# Editing an antibody Fv against a CBM2 domain protein

The target was an Actinomycetes protein containing a CBM2 carbohydrate-binding domain, and the sequence used may be just one domain of it.

Target sequence: MINQWPGGFQGEVTVTAGTSAVNGWTVSWTFPDGQGIAQSWSASVTSSGSSVTATNMPWNGALGAGASAAFGFIGSWSGGNGVPTVSCTAS

Starting Fv: VH: EVQLVESGGGLVQPGGSLRLSCAASGFSFNFIFVHWVRQAPGKGLEWIGEISTRSGVANVHEKFKDRFTISVDKAKNSAYLQMNSLRAEDTAVYYCTRLSFTDDGLLRFDVWGQGTLVTVSS VL: DIQLTQSPSSLSASVGDRVTITCRASESVNYFGTDQLQWYQQKPGKAPKLLIYAASNLQSGVPSRFSGSGSGTDFTLTISSLQPEDFATYYCQQLISYYTFGQGTKLEIK

The two are predicted to dock like this:
């Protein structure tokens, strides 16, 4: 989470390849406080309830060892806005 | 006043290199994505790539990825486009712009620099 | 890639005319319930100026004679009463994949 205002917030996720290059990535998380996704860029995002899945765009999926991609999103929240644990898989 | 200002354009030989700068003022530089877009003379607009000013992570269209690199210097509120192995078809005006959003989460490119001309010619 | 095709590529019109320009996307630009379609005006030697964002939202400072409509794949920019300062090239842009632009529509004075 980067920035927050009443009812909305801006998030950013950085995906870093480990010691091996990857040709694509998938990131997932579950929002802890009923937050949702309103919009995103630099990733193809889908969500179901509080569960979110983001996959790479064509231009940012191939990462050499140690290289990174970043994507952003606008989220909605009420009450709480806790930070979820993000899991990542390579393809 | 909210501004983006490009600089660094000029005449270069084929195979040469240039570094373009995009200096920001009048807004918080720390939480945006800066984008580079070019326009060949008499032609339309073509997206080149983006960079997160927060993380410094850049993503460049695969058409340019092996020749162009985008970077940021937060201390100078500036983003850069490094162009290598330039060709005649890279002759264009190069613009930087920012991706911003409304309170409702609607995205837009609302601020554009004036552009800097790069001419690649023998 | 999402291709955007503008129609017409150019047109001539008179001050006071109602002008419509279309943009057709090869795939839906709707994402999380919003049509990610922007319209720009560009005058010679100048940067693009944002007119409309999210298909139908008027950018602050843009005259109310400009409006945007459409959804999914078919979008229209309308100028309700053309003014002398509106002669320019107009571009649409999608924000789904690769941020591609339409080829442009040149609006000339008749």
């Amino acid at each position: 989470m980067i920035n927050q205002w009443p009812g909305g917030f801006q998030g950013e996720v950085t995906v870093t390849a480990g010691t091996s290059a990857v040709n694509g990535w998938t990131v997932s998380w579950t929002f802890p406080d009923g937050q949702g996704i309103a919009q995103s860029w630099s990733a193809s995002v889908t969500s179901s309830g509080s569960s979110v899945t983001a996959t790479n765009m064509p231009w940012n999926g191939a990462l050499g060892a140690g290289a990174s991609a970043a994507f952003g999103f606008i989220g909605s929240w009420s009450g709480g806005n806790g930070v979820p644990t993000v899991s990542c898989t390579a393809s | 006043e909210v501004q983006l200002v490009e600089s660094g354009g000029g005449l270069v030989q084929p195979g040469g290199s240039l570094r373009l700068s995009c200096a920001a003022s009048g807004f918080s530089f720390n939480f945006i994505f800066v984008h580079w877009v070019r326009q060949a003379p008499g032609k339309g607009l073509e997206w080149i790539g983006e960079i997160s000013t927060r993380s410094g992570v850049a993503n460049v269209h695969e058409k340019f990825k092996d020749r162009f690199t985008i970077s940021v210097d937060k201390a100078k509120n500036s983003a850069y486009l490094q162009m290598n192995s330039l060709r005649a078809e890279d002759t264009a005006v190069y613009y930087c712009t920012r991706l911003s959003f409304t309170d409702d989460g609607l995205l837009r490119f609302d601020v554009w620099g004036q552009g800097t001309l790069v001419t690649v010619s023998s | 890639d999402i291709q955007l095709t503008q129609s017409p590529s150019s047109l001539s019109a008179s001050v006071g005319d109602r002008v419509t320009i279309t943009c057709r996307a090869s795939e839906s630009v709707n994402y999380f319930g919003t049509d990610q379609l922007q319209w720009y005006q560009q005058k010679p030697g100048k940067a693009p100026k944002l007119l409309i964002y999210a298909a139908s939202n008027l950018q602050s400072g843009v005259p109310s004679r400009f409006s945007g409509s459409g959804s999914g794949t078919d979008f229209t920019l309308t100028i309700s009463s053309l003014q002398p300062e509106d002669f320019a090239t107009y571009y649409c842009q999608q924000l789904i994949s690769y941020y591609t632009f339409g080829q442009g529509t040149k609006l000339e004075i008749k």

The site spanned strands bearing the target's W5, E12, Q39 and W41, and loop residues around W59. Every structure and outcome here was predicted, and none was measured.

Numbering is sequential along each chain. Binder residues are marked VH or VL, and unmarked residues are the target's. Each trial was compared with the parent, the best design up to that point.

## Trial 1: VH N59S, VH L99H, VL Y98L

VH N59 touched W59 and N60 and hydrogen-bonded to the A70 backbone. VH L99 lay against W41, and VL Y98 against P58 and W59.

Computed binding hardly moved, and the parent stayed. Serine lost the hydrogen bond and leucine lost P58, while histidine still met W41. The contacts did not explain why these losses were tolerated.

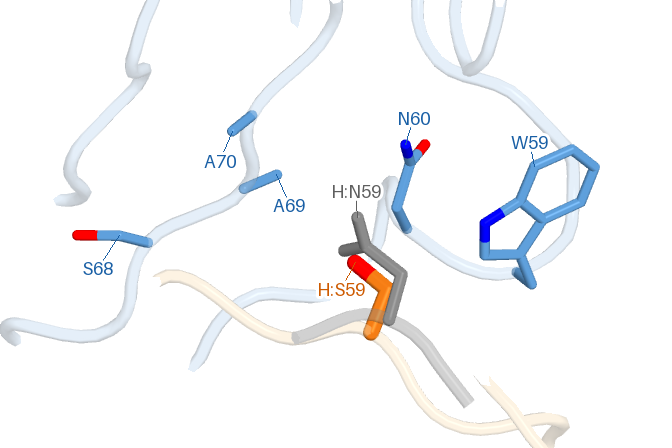
VH N59S near the target's W59, N60 and A70, with the old side chain gray, the new one orange and target residues blue. Here and below, any dashes link polar atoms that lie close in one sampled model; some don't hold up in repeat predictions, and the text doesn't count them.

## Trial 2: VH F31Y, VH F33W, VH R54Y

VH F31 and VH R54 both touched I2, and the former's backbone bonded to Q10. VH F33 rested on E12, W41, A70 and F71.

Computed binding went up sharply, making this the parent. Both tyrosines preserved the old contacts. Tryptophan kept its neighbors and added a hydrogen bond to E12, while VL Y99 gained one to S42. The larger indole may have covered this patch better, though no edit was tested alone.

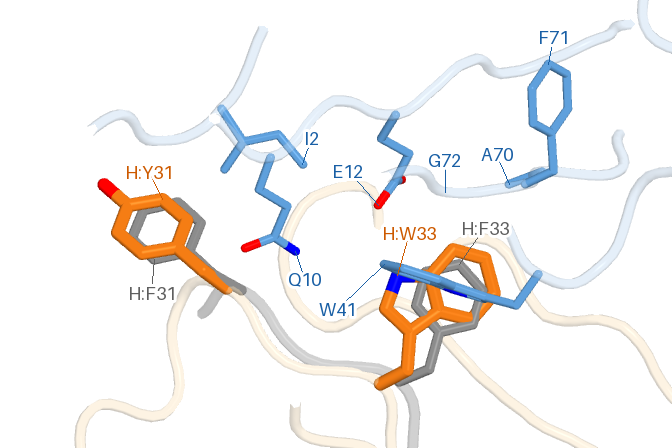
VH F33W and VH F31Y with the target's I2, Q10, E12, W41, A70 and F71.

## Trial 3: VH W33V, VH L99M, VH G105V

VH W33 spanned E12, W41, A70 and F71, VH L99 adjoined W41, and VH G105 grazed Q39 and I74.

The set was computed to be unfavorable and was dropped. Methionine retained W41, and VH V105 settled against A38, Q39 and I74. VH V33 reached only W41, so losing the broad ring probably outweighed that added packing.

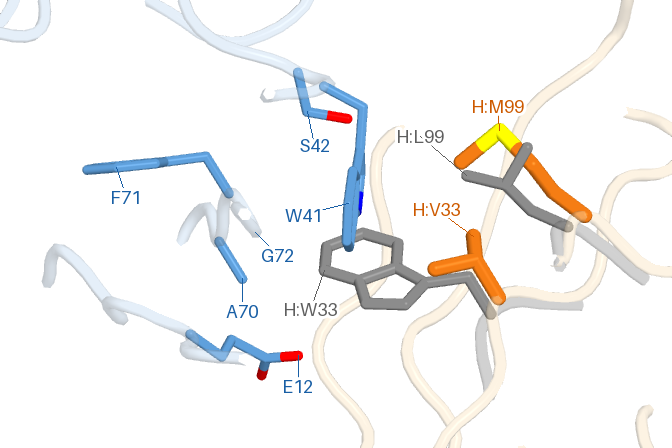
VH W33V and VH L99M beside the target's E12, W41, A70 and F71.

## Trial 4: VH F101Y, VH D103G, VH L107W

In CDR-H3, VH F101 contacted W5, Q10 and I74, VH D103 touched W5, and VH L107 sat against Q39 and W41.

Computed binding went down, so the parent stood. Tyrosine hydrogen-bonded to W5 but left Q10 and I74, which the new tryptophan now touched. Glycine made no lasting contact, and VL Y31 lost bonds to Q39 and A43. The bulkier rings may have crowded each other.

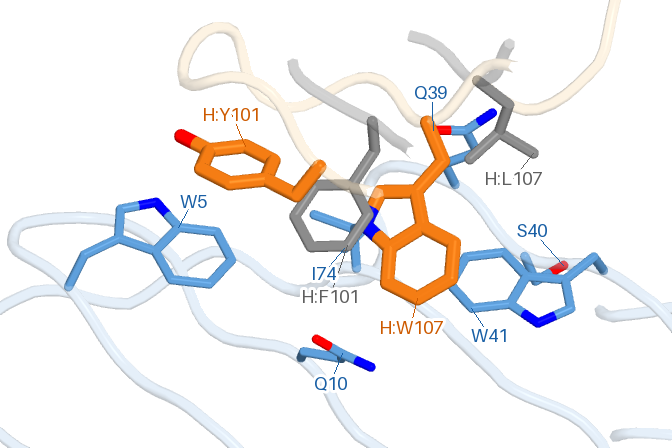
VH L107W and VH F101Y among the target's W5, Q10, Q39, W41 and I74.

## Trial 5: VH S28T, VH D103Y, VL Y31Q

VH S28 lay off the interface, and VH D103 touched W5. VL Y31 hydrogen-bonded to Q39, S40 and the backbones of A43 and V45.

The edits were computed to be roughly neutral and were not kept. Threonine stayed clear of the target, and VH Y103 added a backbone bond to W5. Glutamine gave up A43 and V45 for further bonds to Q39 and S40, apparently an even trade.

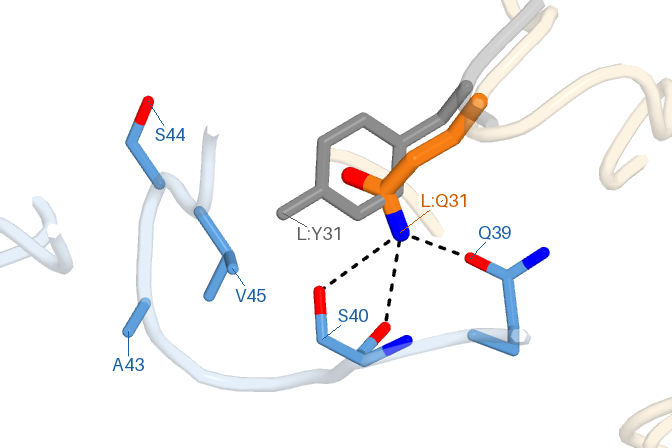
VL Y31Q with the target's Q39, S40, A43 and V45.

## Trial 6: VH Y54T, VH S55G, VH A58V

In CDR-H2, VH Y54 leaned on I2, VH S55 hydrogen-bonded to E12, and VH A58 brushed S68.

This combination was computed to be unfavorable and was discarded. Threonine still met I2, glycine bonded to E12 through its backbone, and valine only skimmed S68. VH N59 lost N60. Shorter side chains beside I2 and E12 may have thinned the interface.

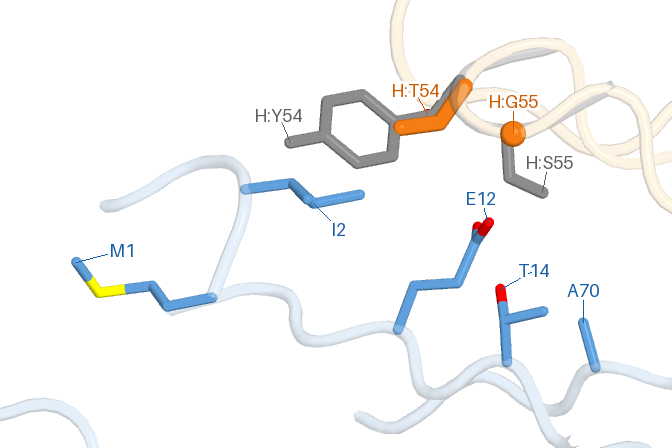
VH Y54T and VH S55G near the target's I2 and E12.

## Trial 7: VH L107F, VL Y31L, VL F32L

VH L107 touched Q39 and W41. VL Y31 bonded along the stretch from Q39 to V45, and VL F32 covered I37, A38, Q39 and V45.

Computed binding went down steeply, and the parent was retained. Phenylalanine added S40, but VL L31 kept only its backbone bond to Q39, and VL L32 fell short of V45. Leucine's lack of a polar tip likely hurt at VL 31.

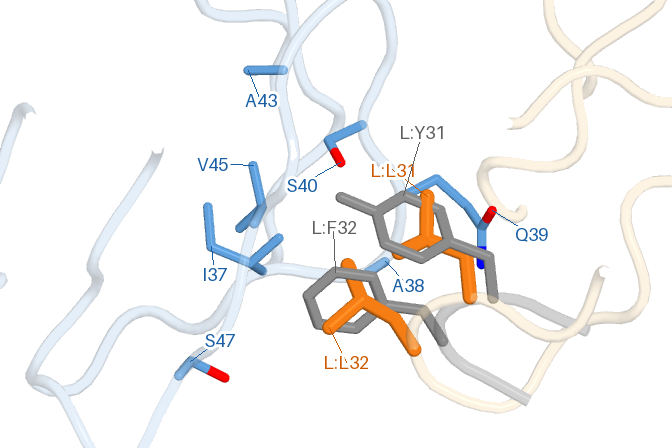
VL F32L and VL Y31L with the target's I37, A38, Q39, S40 and V45.

## Trial 8: VH D103M, VH L107N, VL T34S

VH D103 met W5, VH L107 bridged Q39 and W41, and VL T34 lightly touched Q39.

With computed binding down, the edits were set aside. Methionine gained a backbone bond to W5, and serine changed little. Asparagine lost Q39, and VL Y99 lost S42. A polar amide was perhaps a poor substitute for leucine beside the W41 ring.

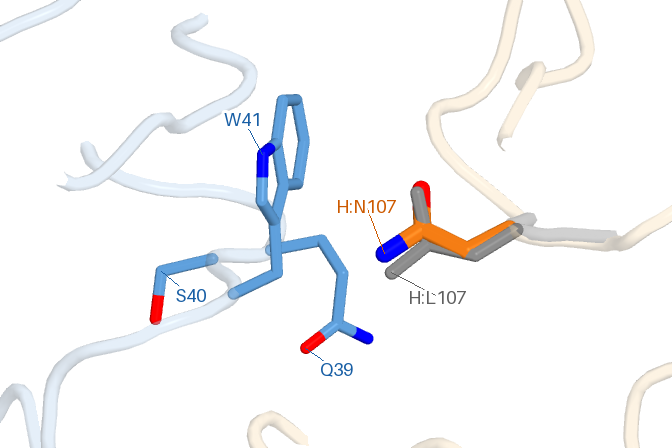
VH L107N beside the target's Q39, S40 and W41.

## Trial 9: VH L99R, VH L107M, VL F32S

Both VH leucines rested against W41, while VL F32 covered the patch around I37 and V45.

The trio was computed to be strongly unfavorable and went no further. The complex could not be modelled reliably, so its contacts were unknown. Placing a charge by W41 while removing a ring may have disrupted both hydrophobic patches.

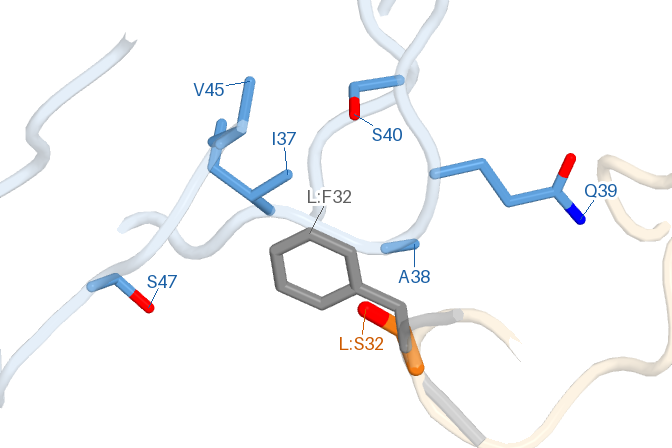
VL F32S with the target's I37, A38, Q39 and V45.

## Trial 10: VH R108M, VL Y31Q, VL Q36L

VH R108 had no lasting target contact. VL Y31 bonded to Q39, S40, A43 and V45, and VL Q36 to Q39.

Computed binding went up, and this became the parent. Glutamine bonded to Q39 and S40 as in trial 5, leucine lay against Q39, and methionine stayed off the target. Since trial 5 was neutral, the gain may have come from leucine's packing or indirectly from methionine.

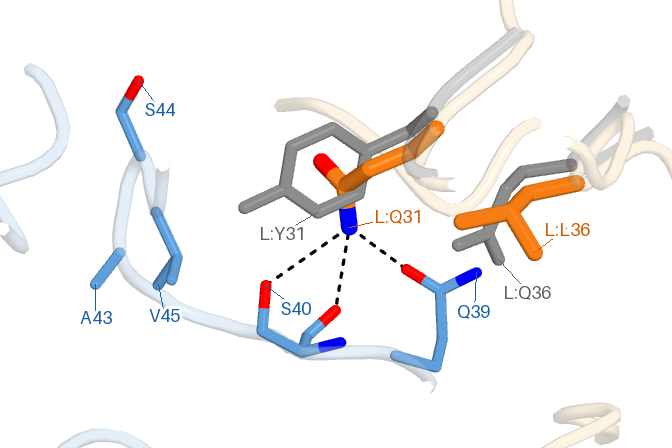
VL Y31Q and VL Q36L around the target's Q39 and S40.

## Trial 11: VH Y31K, VH G105N, VL F32N, VL I96L

VH Y31 contacted I2 and Q10, and VL F32 covered I37 and its neighbors. VH G105 skimmed Q39 and I74, as VL I96 did M57 and W59.

A large drop in computed binding left the parent in place. Lysine retained I2 and Q10, VH N105 met I74, and leucine only brushed M57. VL N32 traded packing for bonds to the I37 and A38 backbones, probably a poor exchange on a nonpolar patch. VH D103 also lost W5.

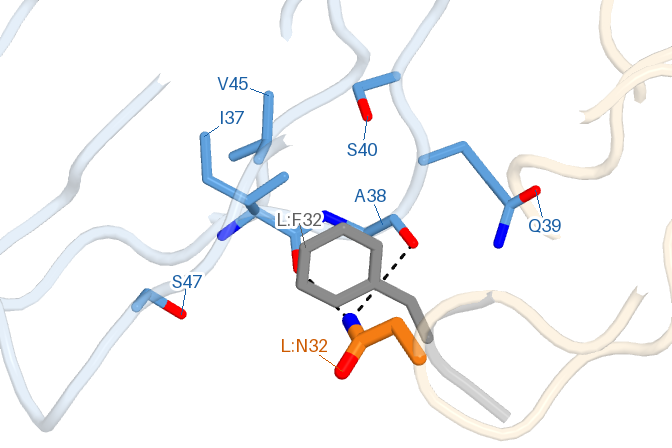
VL F32N near the target's I37, A38 and V45.

## Trial 12: VH N30G, VH I32V, VL Y99F

Neither VH residue engaged the target consistently. VL Y99 touched W59 and hydrogen-bonded to S42.

Computed binding was about level, and nothing was carried forward. The VH positions remained out of contact. Phenylalanine kept W59 without the S42 bond, suggesting that the ring mattered more than the hydroxyl.

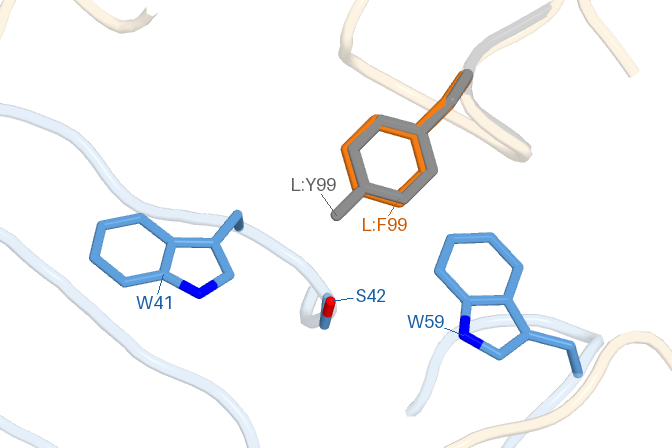
VL Y99F with the target's W41, S42 and W59.

## Trial 13: VH W33K, VL F32Y, VL L36Y

VH W33 covered E12, W41, A70 and F71. VL F32 lay across I37, A38, Q39 and V45, with VL L36 also against Q39.

These edits were computed to be highly unfavorable and were rejected. No dependable binding geometry emerged. Lysine could in principle pair with E12, but probably could not replace the indole's flat surface.

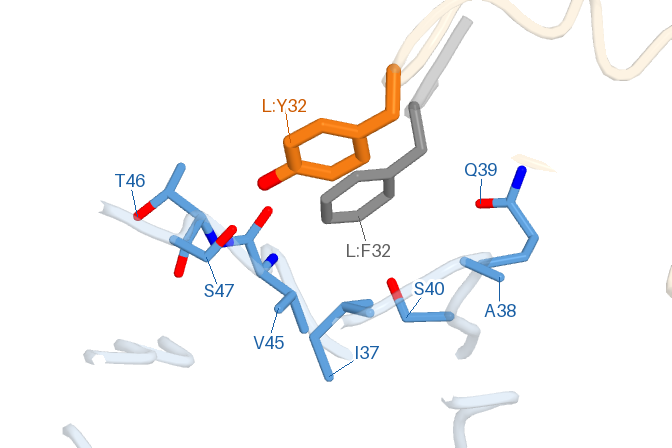
VL F32Y, laid onto the parent's pose, near the target's I37, A38 and V45.

## Trial 14: VH Y31W, VH L99R, VH G105P, VL F32Y

VH Y31 met I2 and Q10, VH L99 met W41, and VH G105 grazed Q39 and I74. VL F32 covered the I37 and V45 patch.

Computed binding went far down, so the parent remained. Tryptophan kept the old contacts, arginine added a bond to Q39, and proline touched W5 and I74. Tyrosine bonded to the V45 backbone instead of packing there. Bonds from VH W33 to E12 and VH D103 to W5 disappeared. Polar groups on hydrophobic patches may have been costly.

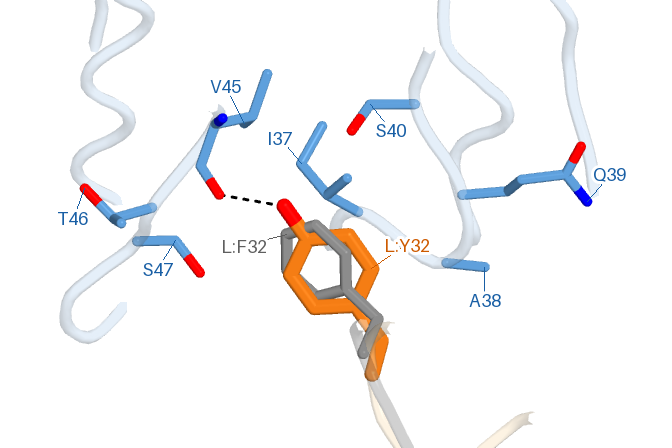
VL F32Y beside the target's I37, A38, Q39 and V45.

## Trial 15: VH Y31H, VH S55T, VH L107R, VL S97D

VH Y31 contacted I2 and Q10, VH S55 bonded to E12, VH L107 touched Q39 and W41, and VL S97 brushed M57 and W59.

The group was computed to be very unfavorable and was abandoned. Histidine lost Q10, threonine retained E12, and aspartate met W59. Arginine bonded to Q39 and S40, but VH F101 and VH D103 lost their packing against W5, suggesting that CDR-H3 had shifted.

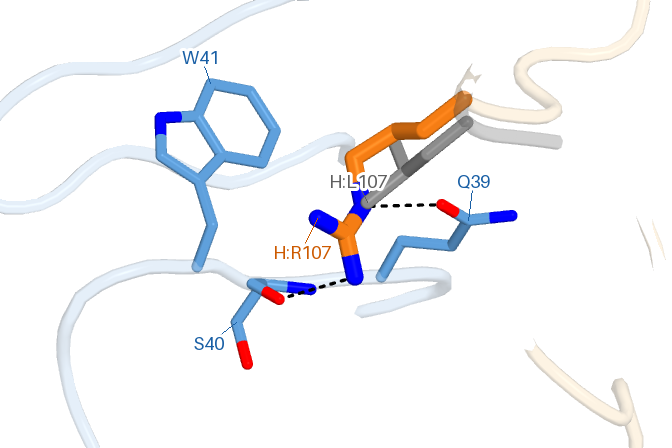
VH L107R with the target's Q39, S40 and W41.

## Trial 16: VH Y54R, VH G105A, VH F109W, VL Y99F

VH Y54 touched I2, VH G105 skimmed Q39 and I74, and VH F109 lay off the target. VL Y99 contacted S42 and W59.

The edits were computed to be favorable and were kept. The restored arginine met I2, phenylalanine retained W59, and tryptophan stayed off the target. Alanine nestled against A38 and I74, a plausible but unisolated source of the gain. Hydrogen bonds from VH W33 to E12 and VH D103 to W5 were lost.

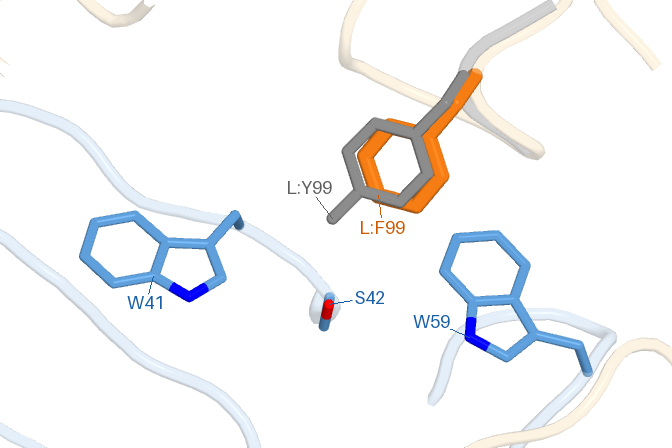
VL Y99F beside the target's W41, S42 and W59.

## The final design

Trial 16 gave the best design, with a confidently modelled interface and computed binding far above the start. It carried VH F31Y, F33W, G105A, R108M and F109W, and VL Y31Q, Q36L and Y99F.

Final Fv: VH: EVQLVESGGGLVQPGGSLRLSCAASGFSFNYIWVHWVRQAPGKGLEWIGEISTRSGVANVHEKFKDRFTISVDKAKNSAYLQMNSLRAEDTAVYYCTRLSFTDDALLMWDVWGQGTLVTVSS VL: DIQLTQSPSSLSASVGDRVTITCRASESVNQFGTDLLQWYQQKPGKAPKLLIYAASNLQSGVPSRFSGSGSGTDFTLTISSLQPEDFATYYCQQLISYFTFGQGTKLEIK

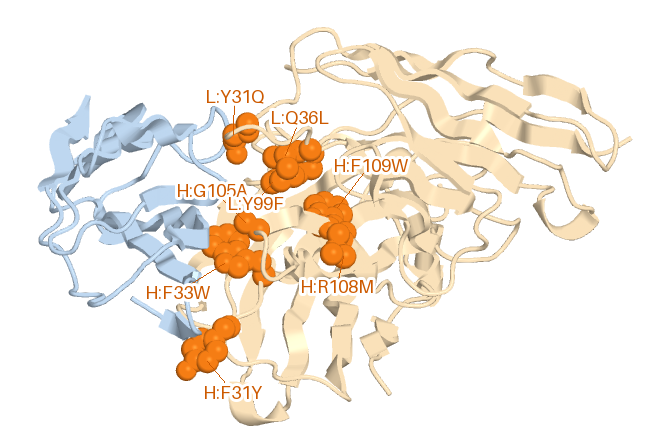
The whole final complex, with the target pale blue, the binder pale orange and side chains that differ from the start as orange spheres.

## What this target wants

The predictions favored broad hydrophobic cover: tryptophan at VH 33 over W41, A70 and F71, leucines at VH 99 and VH 107 against W41, and phenylalanines at VH 101 by W5 and VL 32 by I37 and V45. Rings at VL 98 and VL 99 met W59, and tyrosine at VH 31 met I2. Alanine suited VH 105, and leucine VL 36.

Polar partners were favored at particular spots: glutamine or tyrosine at VL 31 for Q39 and S40, serines at VH 52 and VH 55 for E12, and VH E50 for S42 and W59.

The predictions argued against replacing VH W33, VH L107 or VL F32, and against arginine at VH 99, although every such edit came with others. Added hydrogen bonds did not rescue designs that gave up packing.